# Minibinder variants against a cadherin domain of protocadherin gamma-A1

The target was a cadherin domain of human protocadherin gamma-A1, a cell-surface adhesion protein. The site combined a partly hydrophobic stretch of beta strands with neighbouring loops and short helical segments rich in charged residues.

Target sequence: GNIHYSVPEETDKGSFVGNIAKDLGLQPQELADGGVRIVSRGRMPLFALNPRSGSLITARRIDREELCAQSMPCLVSFNILVEDKMKLFPVEVEIIDINDNTPQF

Starting binder, 94 residues: SDADLKGFSPKVRREIRREINRLRRQLMAALPRLRKRLIKRYMKQQGVGKGDYKGIRRIEKMVDKKLARLWKEGFASRRRYVVAKARGELAAAQ

Modelled complex:
């Protein structure tokens, strides 16, 4: 994959993940007509595209144990379809285990 | 052909084919939406009204040629990516 982002586990719904429009070189006008979409394997997407900012945001609260259980690393893969170019851009988001880096509890 | 799948186990080949079929479906599903958007855009750009049947037919033919090219190029590019990623994962496992 060529585009990678990271988000901590337990991240709340609506949180910023990355500036996908900037990373793909998309203009705001290209986003406005609905021709840029997330396509994924699951019914309930974990991420959404904010059409005003062009940012990738969380679509629900991130629960690493539900998504990956004991798997390492915890990677969520999907594509961004840019319909005018008929092009799929692969994106990977790593769900970071905050307990690995937390000095206290 | 599956010549670019040489060297993968049968299980891995099935997984690659499944992923390629998924992306084929994803791109095909986008075609009707894109067709409508391109026709509307070109009609506006060229001043072609709804009653101009010859103009509309000309635009439809142009759009269909563009879609065929875009689909072929987009599918081939993404298919190559899927196979290349699988090659990298196999090499890393060695």
């Amino acid at each position: 994959g060529n585009i990678h982002y990271s988000v901590p586990e337990e991240t709340d719904k609506g949180s910023f993940v990355g500036n996908i429009a900037k990373d793909l070189g998309l203009q705001p006008q290209e986003l406005a007509d609905g021709g840029v979409r997330i396509v994924s394997r699951g019914r309930m997407p974990l991420f959404a595209l904010n059409p005003r900012s062009g940012s990738l945001i969380t679509a629900r609260r991130i629960d690493r144990e539900e998504l990956c259980a004991q798997s390492m690393p915890c990677l969520v893969s999907f594509n961004i379809l840019v319909e005018d170019k008929m092009k799929l851009f692969p994106v990977e988001v790593e769900i970071i285990d905050i307990n690995d880096n937390t000095p206290q509890f | 052909s599956d010549a670019d799948l040489k060297g993968f186990s049968p299980k891995v080949r099935r997984e690659i084919r499944r992923e390629i079929n998924r992306l084929r479906r994803q791109l095909m599903a986008a075609l009707p939406r894109l067709r409508k958007r391109l026709i509307k855009r070109y009609m506006k750009q060229q001043g072609v009204g709804k009653g101009d049947y010859k103009g509309i037919r000309r635009i439809e033919k142009m759009v269909d040629k563009k879609l065929a090219r875009l689909w072929k190029e987009g599918f081939a590019s993404r298919r190559r990516y899927v196979v290349a990623k699988a090659r990298g994962e196999l090499a890393a496992a060695q």

All structures and binding effects here were computed rather than measured, and may be mistaken. Each step made one or two swaps in the working design, meaning the best binder up to that point, and was compared with it.

## The acidic patch and the surface around target Met86

Step 1, Arg41Lys, gave a much poorer predicted binder. Binder Arg41, on the first helix, had formed salt bridges with target Asp33 and Asp84, and the variant could not be placed reliably. Lysine kept the charge, so arginine's reach and broad guanidinium group probably mattered.

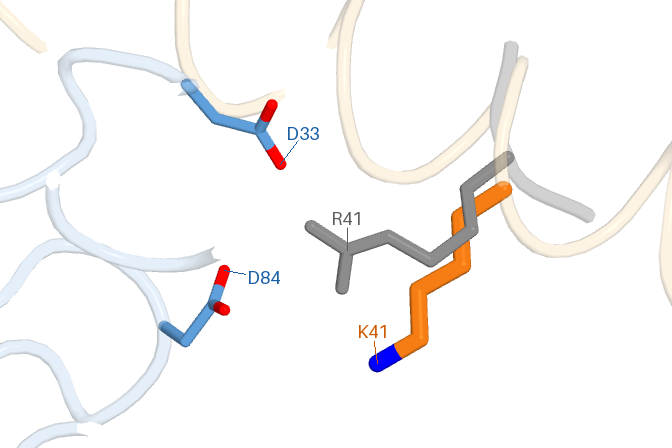
Arg41Lys near target Asp33 and Asp84, with the old side chain in gray, the new one in orange and target residues in blue. Throughout, dashed lines are the polar contacts of just the one model drawn; the text goes by what most predictions agree on, which may be fewer bonds.

Step 2, Ala30Gly, was predicted to be deleterious. Binder Ala30 had grazed target Leu81, Glu83 and Met86, and without its methyl group the binding mode became uncertain. Glycine's flexibility may have loosened the first helix.

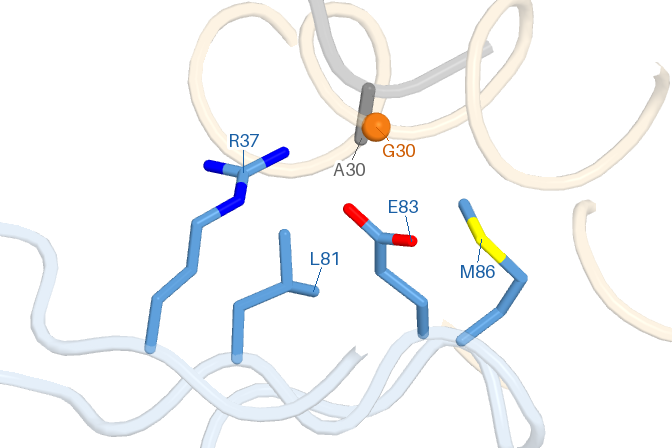
Ala30Gly beside target Leu81, Glu83 and Met86.

In step 3, Gly74Met made a far poorer predicted binder. Gly74, on the binder's second helix, had lain just within reach of target Met86. No dependable complex emerged with methionine, perhaps because a long side chain had no room there.

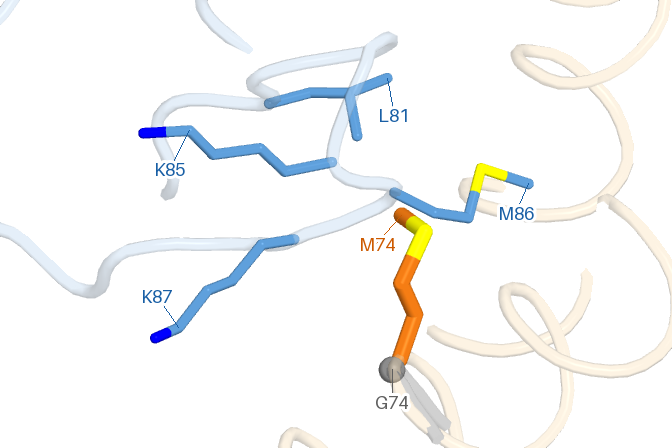
Gly74Met laid onto the earlier pose, near target Lys85, Met86 and Lys87.

Step 4, Ala30Ser/Arg33Met, was predicted to be strongly deleterious. Binder Arg33 had paired with target Glu83 while lying against the like-charged target Arg37. Methionine could not make that salt bridge, and serine added polarity near hydrophobic residues, but no clear binding mode remained to show which mattered.

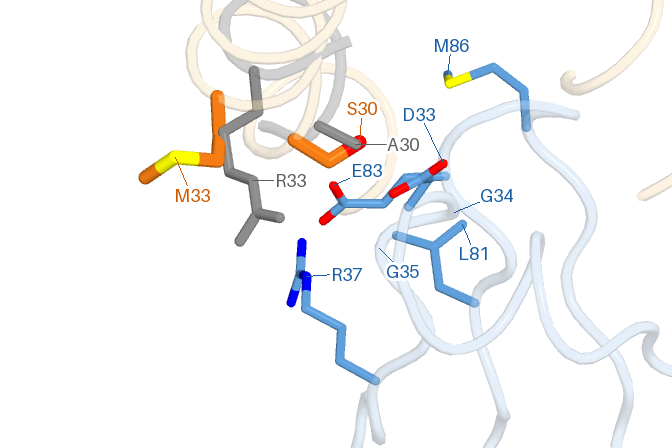
Ala30Ser/Arg33Met with target Arg37, Leu81, Glu83 and Met86.

Step 5, Leu34His/Gly74Phe, produced a much poorer predicted binder. Binder Leu34 had rested against target Glu83 and Met86. The variant found no convincing fit, possibly because the new rings crowded target Met86 from both helices.

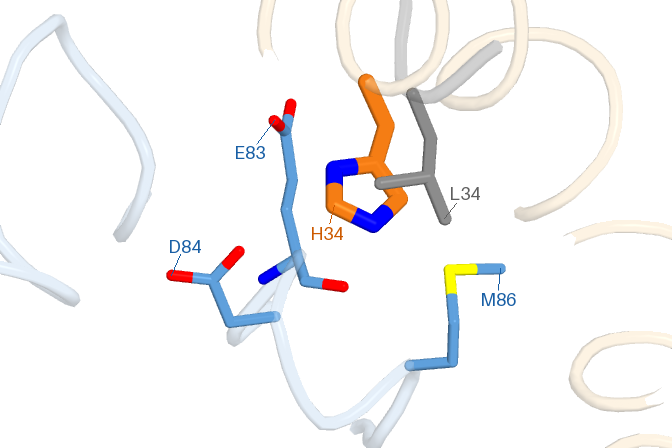
Leu34His beside target Glu83, Asp84 and Met86.

Step 6, Arg41Ser/Tyr81Phe, was predicted to be deleterious. Binder Tyr81 had touched target Pro90 and hydrogen-bonded to the backbone of target Gly1. Phenylalanine lacked its hydroxyl, and serine could not replace the salt bridges of binder Arg41. Either loss might explain why the placement became unreliable.

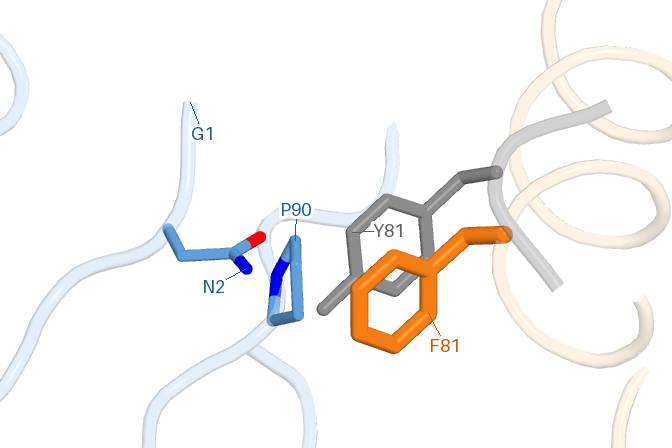
Tyr81Phe near target Gly1, Asn2 and Pro90.

With Leu31Val/Leu34Asp, step 7 yielded a far poorer predicted binder. Both binder leucines had covered target Met86, and the variant had no well-defined position on the target. Valine offered less hydrophobic surface, while aspartate was plausibly repelled by target Glu83 and Asp84.

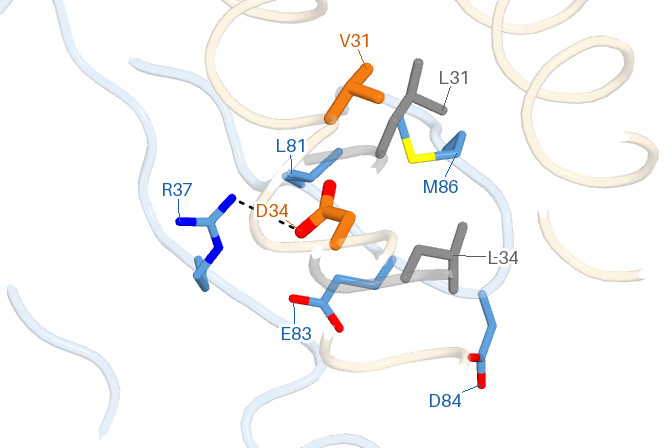
Leu31Val/Leu34Asp facing target Glu83, Asp84 and Met86.

Step 8, Leu27Phe/Arg33Gly, was predicted to be highly deleterious. Binder Leu27 had sat against target Met86 and Leu88. A ring may have been too bulky there, and glycine removed the charge that paired with target Glu83. The modelled complex was too uncertain to tell these effects apart.

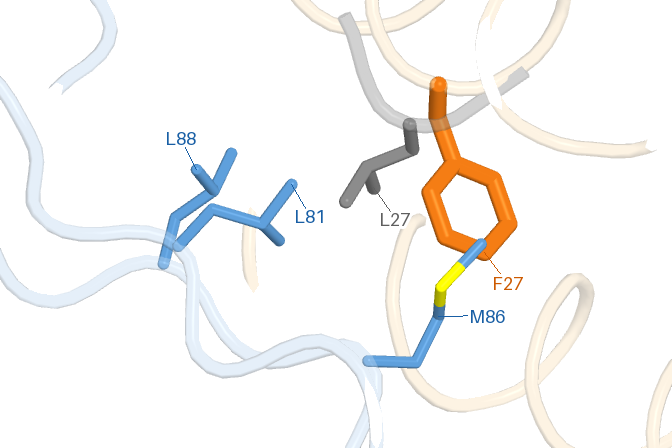
Leu27Phe laid onto the earlier pose, with target Leu81, Met86 and Leu88.

Step 9, Arg41Met/Gly74Tyr, resulted in a much poorer predicted binder, with no trustworthy placement. It removed the charge facing target Asp33 and Asp84 and added bulk near target Met86, at binder positions that had each proved sensitive to a single swap.

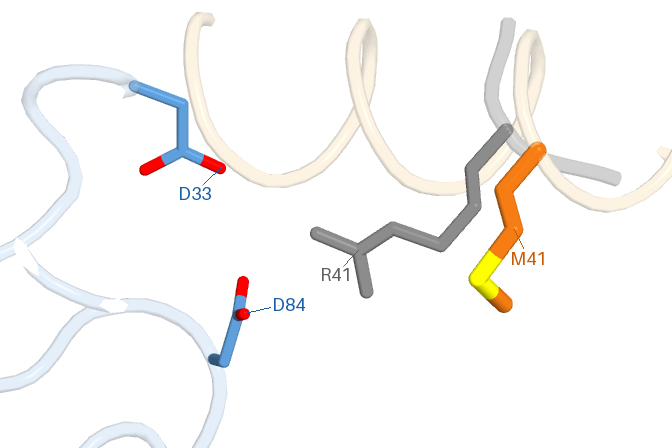
Arg41Met laid onto the earlier pose, near target Asp33 and Asp84.

Step 10, Leu34Ala/Tyr81Asn, gave a far better predicted binder and replaced the starting sequence as the working design. Binder Ala34 kept contact with target Glu83 but not Met86, and binder Asn81 had no stable partner. Elsewhere, binder Leu23, Leu38 and Trp71 gained contacts with target Leu88, Asp84 and Met86, respectively. The smaller side chains may have let the helices settle more snugly, although neither swap was tested alone.

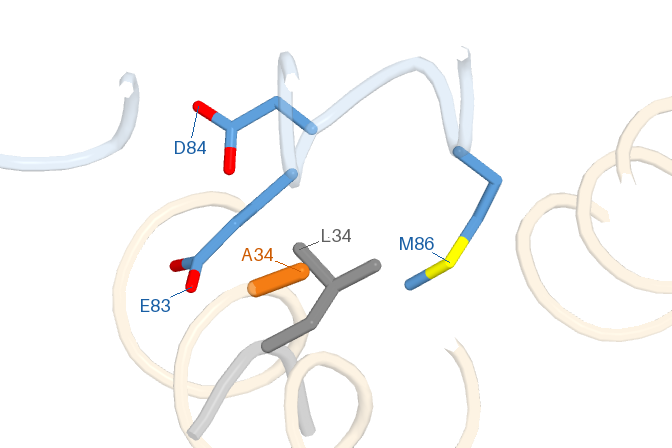
Leu34Ala beside target Glu83, Asp84 and Met86.

## The charged face of the first helix and its hydrophobic neighbours

Step 11, Glu19Thr/Arg33Val, was predicted to be strongly deleterious. Binder Glu19 had formed a salt bridge with target Arg41, whereas threonine made no lasting contact. Binder Val33 only brushed target Arg37 and Glu83, and binder Ala30 shifted from target Glu83 to Leu81. The lost charge pairing probably outweighed any relief from repulsion near target Arg37.

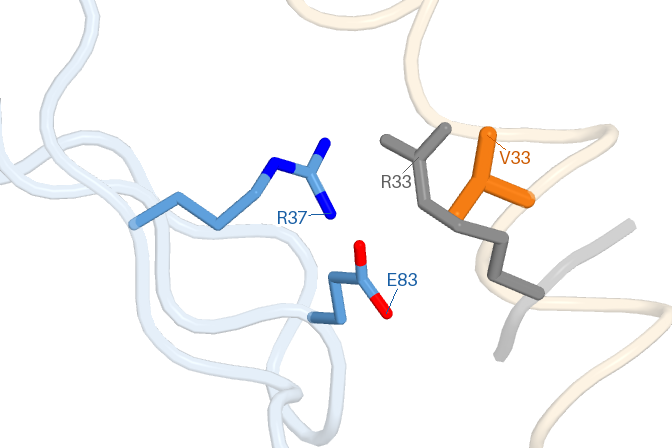
Arg33Val near target Arg37 and Glu83.

In step 12, Arg41Leu/Leu70Val made a much poorer predicted binder. Binder Leu70 had leaned on target Lys85 and Met86, which the shorter valine might struggle to reach. The variant could not be positioned with confidence, and losing the salt bridges of binder Arg41 may have been enough to cause that.

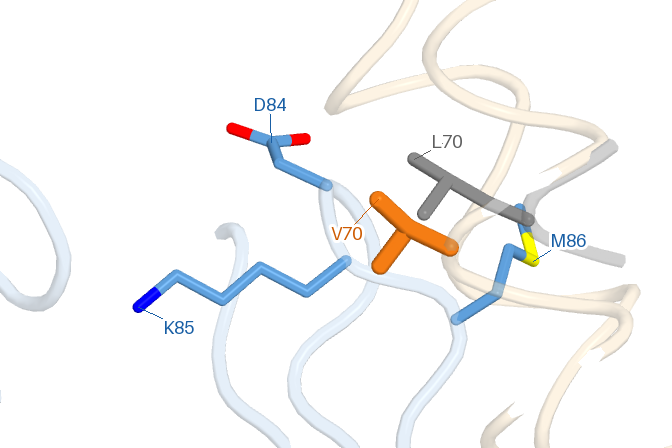
Leu70Val laid onto the earlier pose, beside target Asp84, Lys85 and Met86.

Step 13, Arg33Glu/Trp71Leu, was predicted to be deleterious. The salt bridge to target Glu83 gave way to a faint contact between like charges. Binder Leu71 only skimmed target Met86, which tryptophan had covered, and binder Ala30 also lost its hold on that methionine. Both charge and burial could have contributed.

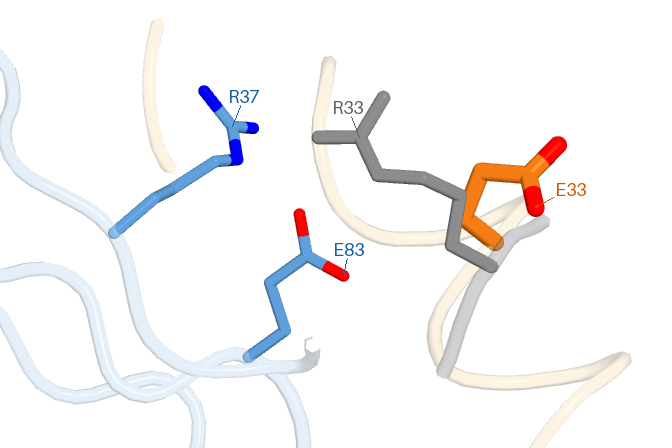
Arg33Glu near target Arg37 and Glu83.

Step 14, Leu27Ile/Arg78Lys, led to a far poorer predicted binder. Binder Ile27 retained the contacts with target Met86 and Leu88. Lysine still met target Leu88 but lost arginine's hydrogen bond to target Asn79 and its contact with target Pro90. Binder Arg22, Ala30 and Arg33 also lost contacts, suggesting a wider shift that either swap could have caused.

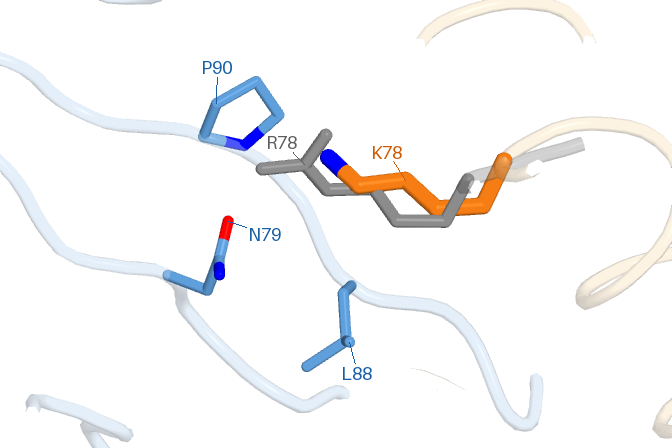
Arg78Lys with target Asn79, Leu88 and Pro90.

Step 15, Ala30Trp/Arg37Thr, was predicted to be highly deleterious. Binder Ala30 had been tucked against target Glu83 and Met86, while binder Arg37 had bridged to target Glu83 and Asp84. No credible complex was obtained, consistent with an oversized ring, the missing charge or both.

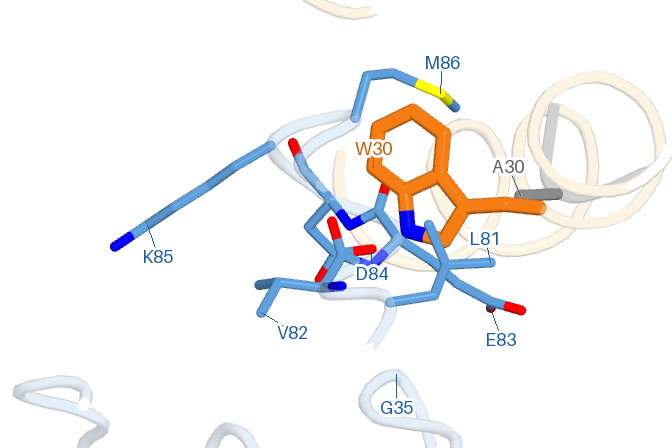
Ala30Trp laid onto the earlier pose, among target Leu81, Glu83 and Met86.

Arg37Lys, in step 16, gave a much poorer predicted binder. Lysine still touched target Asp33 and paired with target Glu83, but the salt bridge to target Asp84 was gone. Binder Ala30 also moved from target Glu83 and Met86 to Leu81. Arginine's forked head seemed better able to span the adjacent acids than lysine's amine.

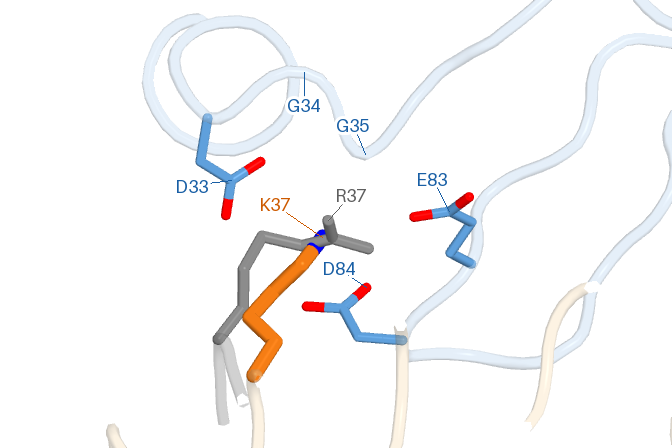
Arg37Lys facing target Asp33, Glu83 and Asp84.

## The strand surface around target Val39 and Leu88

Step 17, Gln26Val/Gly88Arg, was predicted to be beneficial, and both swaps were carried forward. Binder Val26 kept glutamine's contact with target Val39, perhaps as a better hydrophobic match. Binder Arg88 lightly touched target Asn2 and Glu92, where glycine had made no steady contact. Binder Arg37 drew against target Asp84 and binder Asn81 met target Pro90, while binder Arg78 lost that proline and its hydrogen bond to target Asn79. The gain could not be assigned to either swap alone.

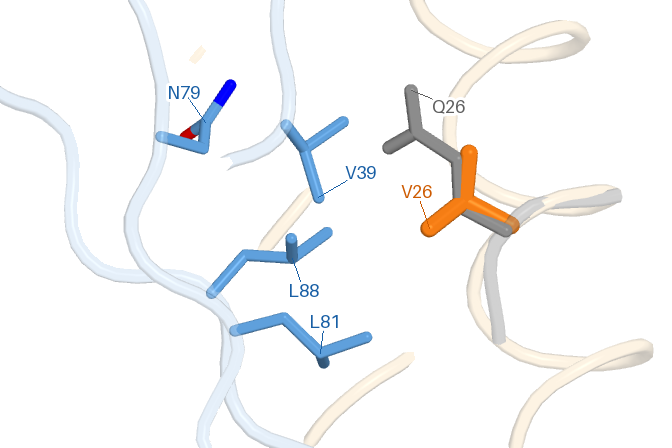
Gln26Val near target Val39, Asn79, Leu81 and Leu88.

Step 18, Leu23Tyr, produced a poorer predicted binder. Tyrosine kept leucine's contact with target Leu88 and added a hydrogen bond to target Asn79, while binder Asn81 parted from target Pro90. These contacts did not clearly explain the result.

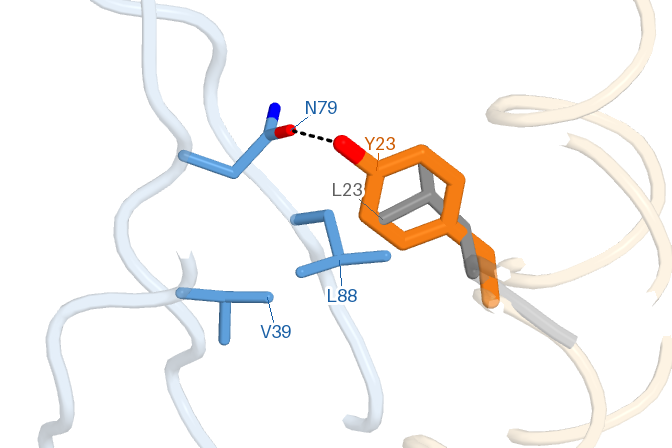
Leu23Tyr with target Val39, Asn79 and Leu88.

Step 19, Arg78Ile, made a better predicted binder and was kept. Both side chains lay against target Leu88, and with the hydrogen bond to target Asn79 already gone, a nonpolar residue probably suited the spot better. Binder Leu23 gained contact with target Asn79, and binder Arg33 hydrogen-bonded to the backbone of target Asp33 and Gly34. In exchange, binder Leu27, Ala30 and Arg37 lost close packing with target Leu88, Glu83 and Asp84, respectively.

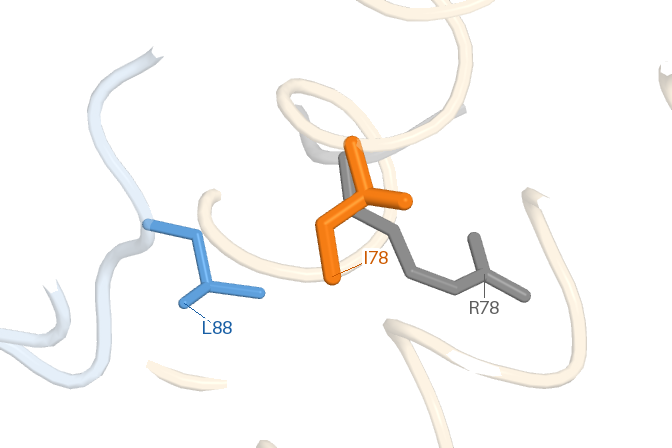
Arg78Ile beside target Leu88.

## The whole interface

The best design carried Gln26Val/Leu34Ala/Arg78Ile/Tyr81Asn/Gly88Arg. It was a far better predicted binder than the start, with a confidently modelled interface.

Final sequence: SDADLKGFSPKVRREIRREINRLRRVLMAALPRARKRLIKRYMKQQGVGKGDYKGIRRIEKMVDKKLARLWKEGFASIRRNVVAKARRELAAAQ

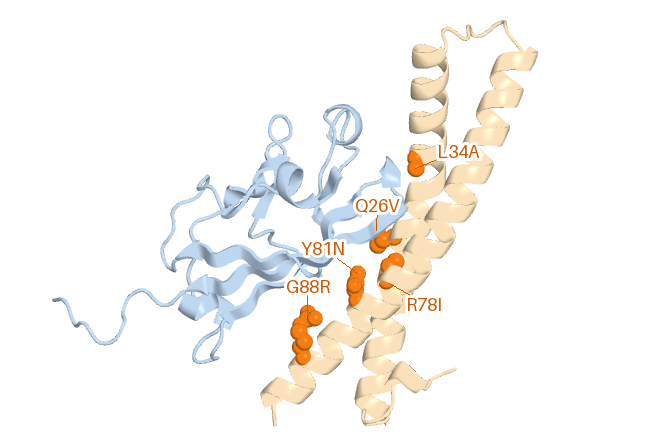
The final complex, with the target in pale blue, the binder in pale orange and side chains that differ from the start as orange spheres.

The predictions favored arginines at binder positions 33, 37 and 41, which paired with target Glu83 or Asp84 and hydrogen-bonded to the target backbone between Gln29 and Gly34. At the edges of the final interface, binder Glu19 and Arg88 formed salt bridges with target Arg41 and Glu92, respectively.

They also favored moderately sized aliphatic side chains: binder Leu27, Leu31 and Leu70 around target Met86, binder Leu23 and Ile78 on target Leu88, and binder Val26 on target Val39. Small residues fared best at binder positions 30 (alanine) and 74 (glycine), and Ala34 and Asn81 were favored as a pair.

The clearest binder swaps to avoid were lysine at 37 or 41, glycine at 30, a bulky residue at 74 and tyrosine at 23. Every variant that replaced binder Arg33 was also a poorer predicted binder, although each carried a second swap.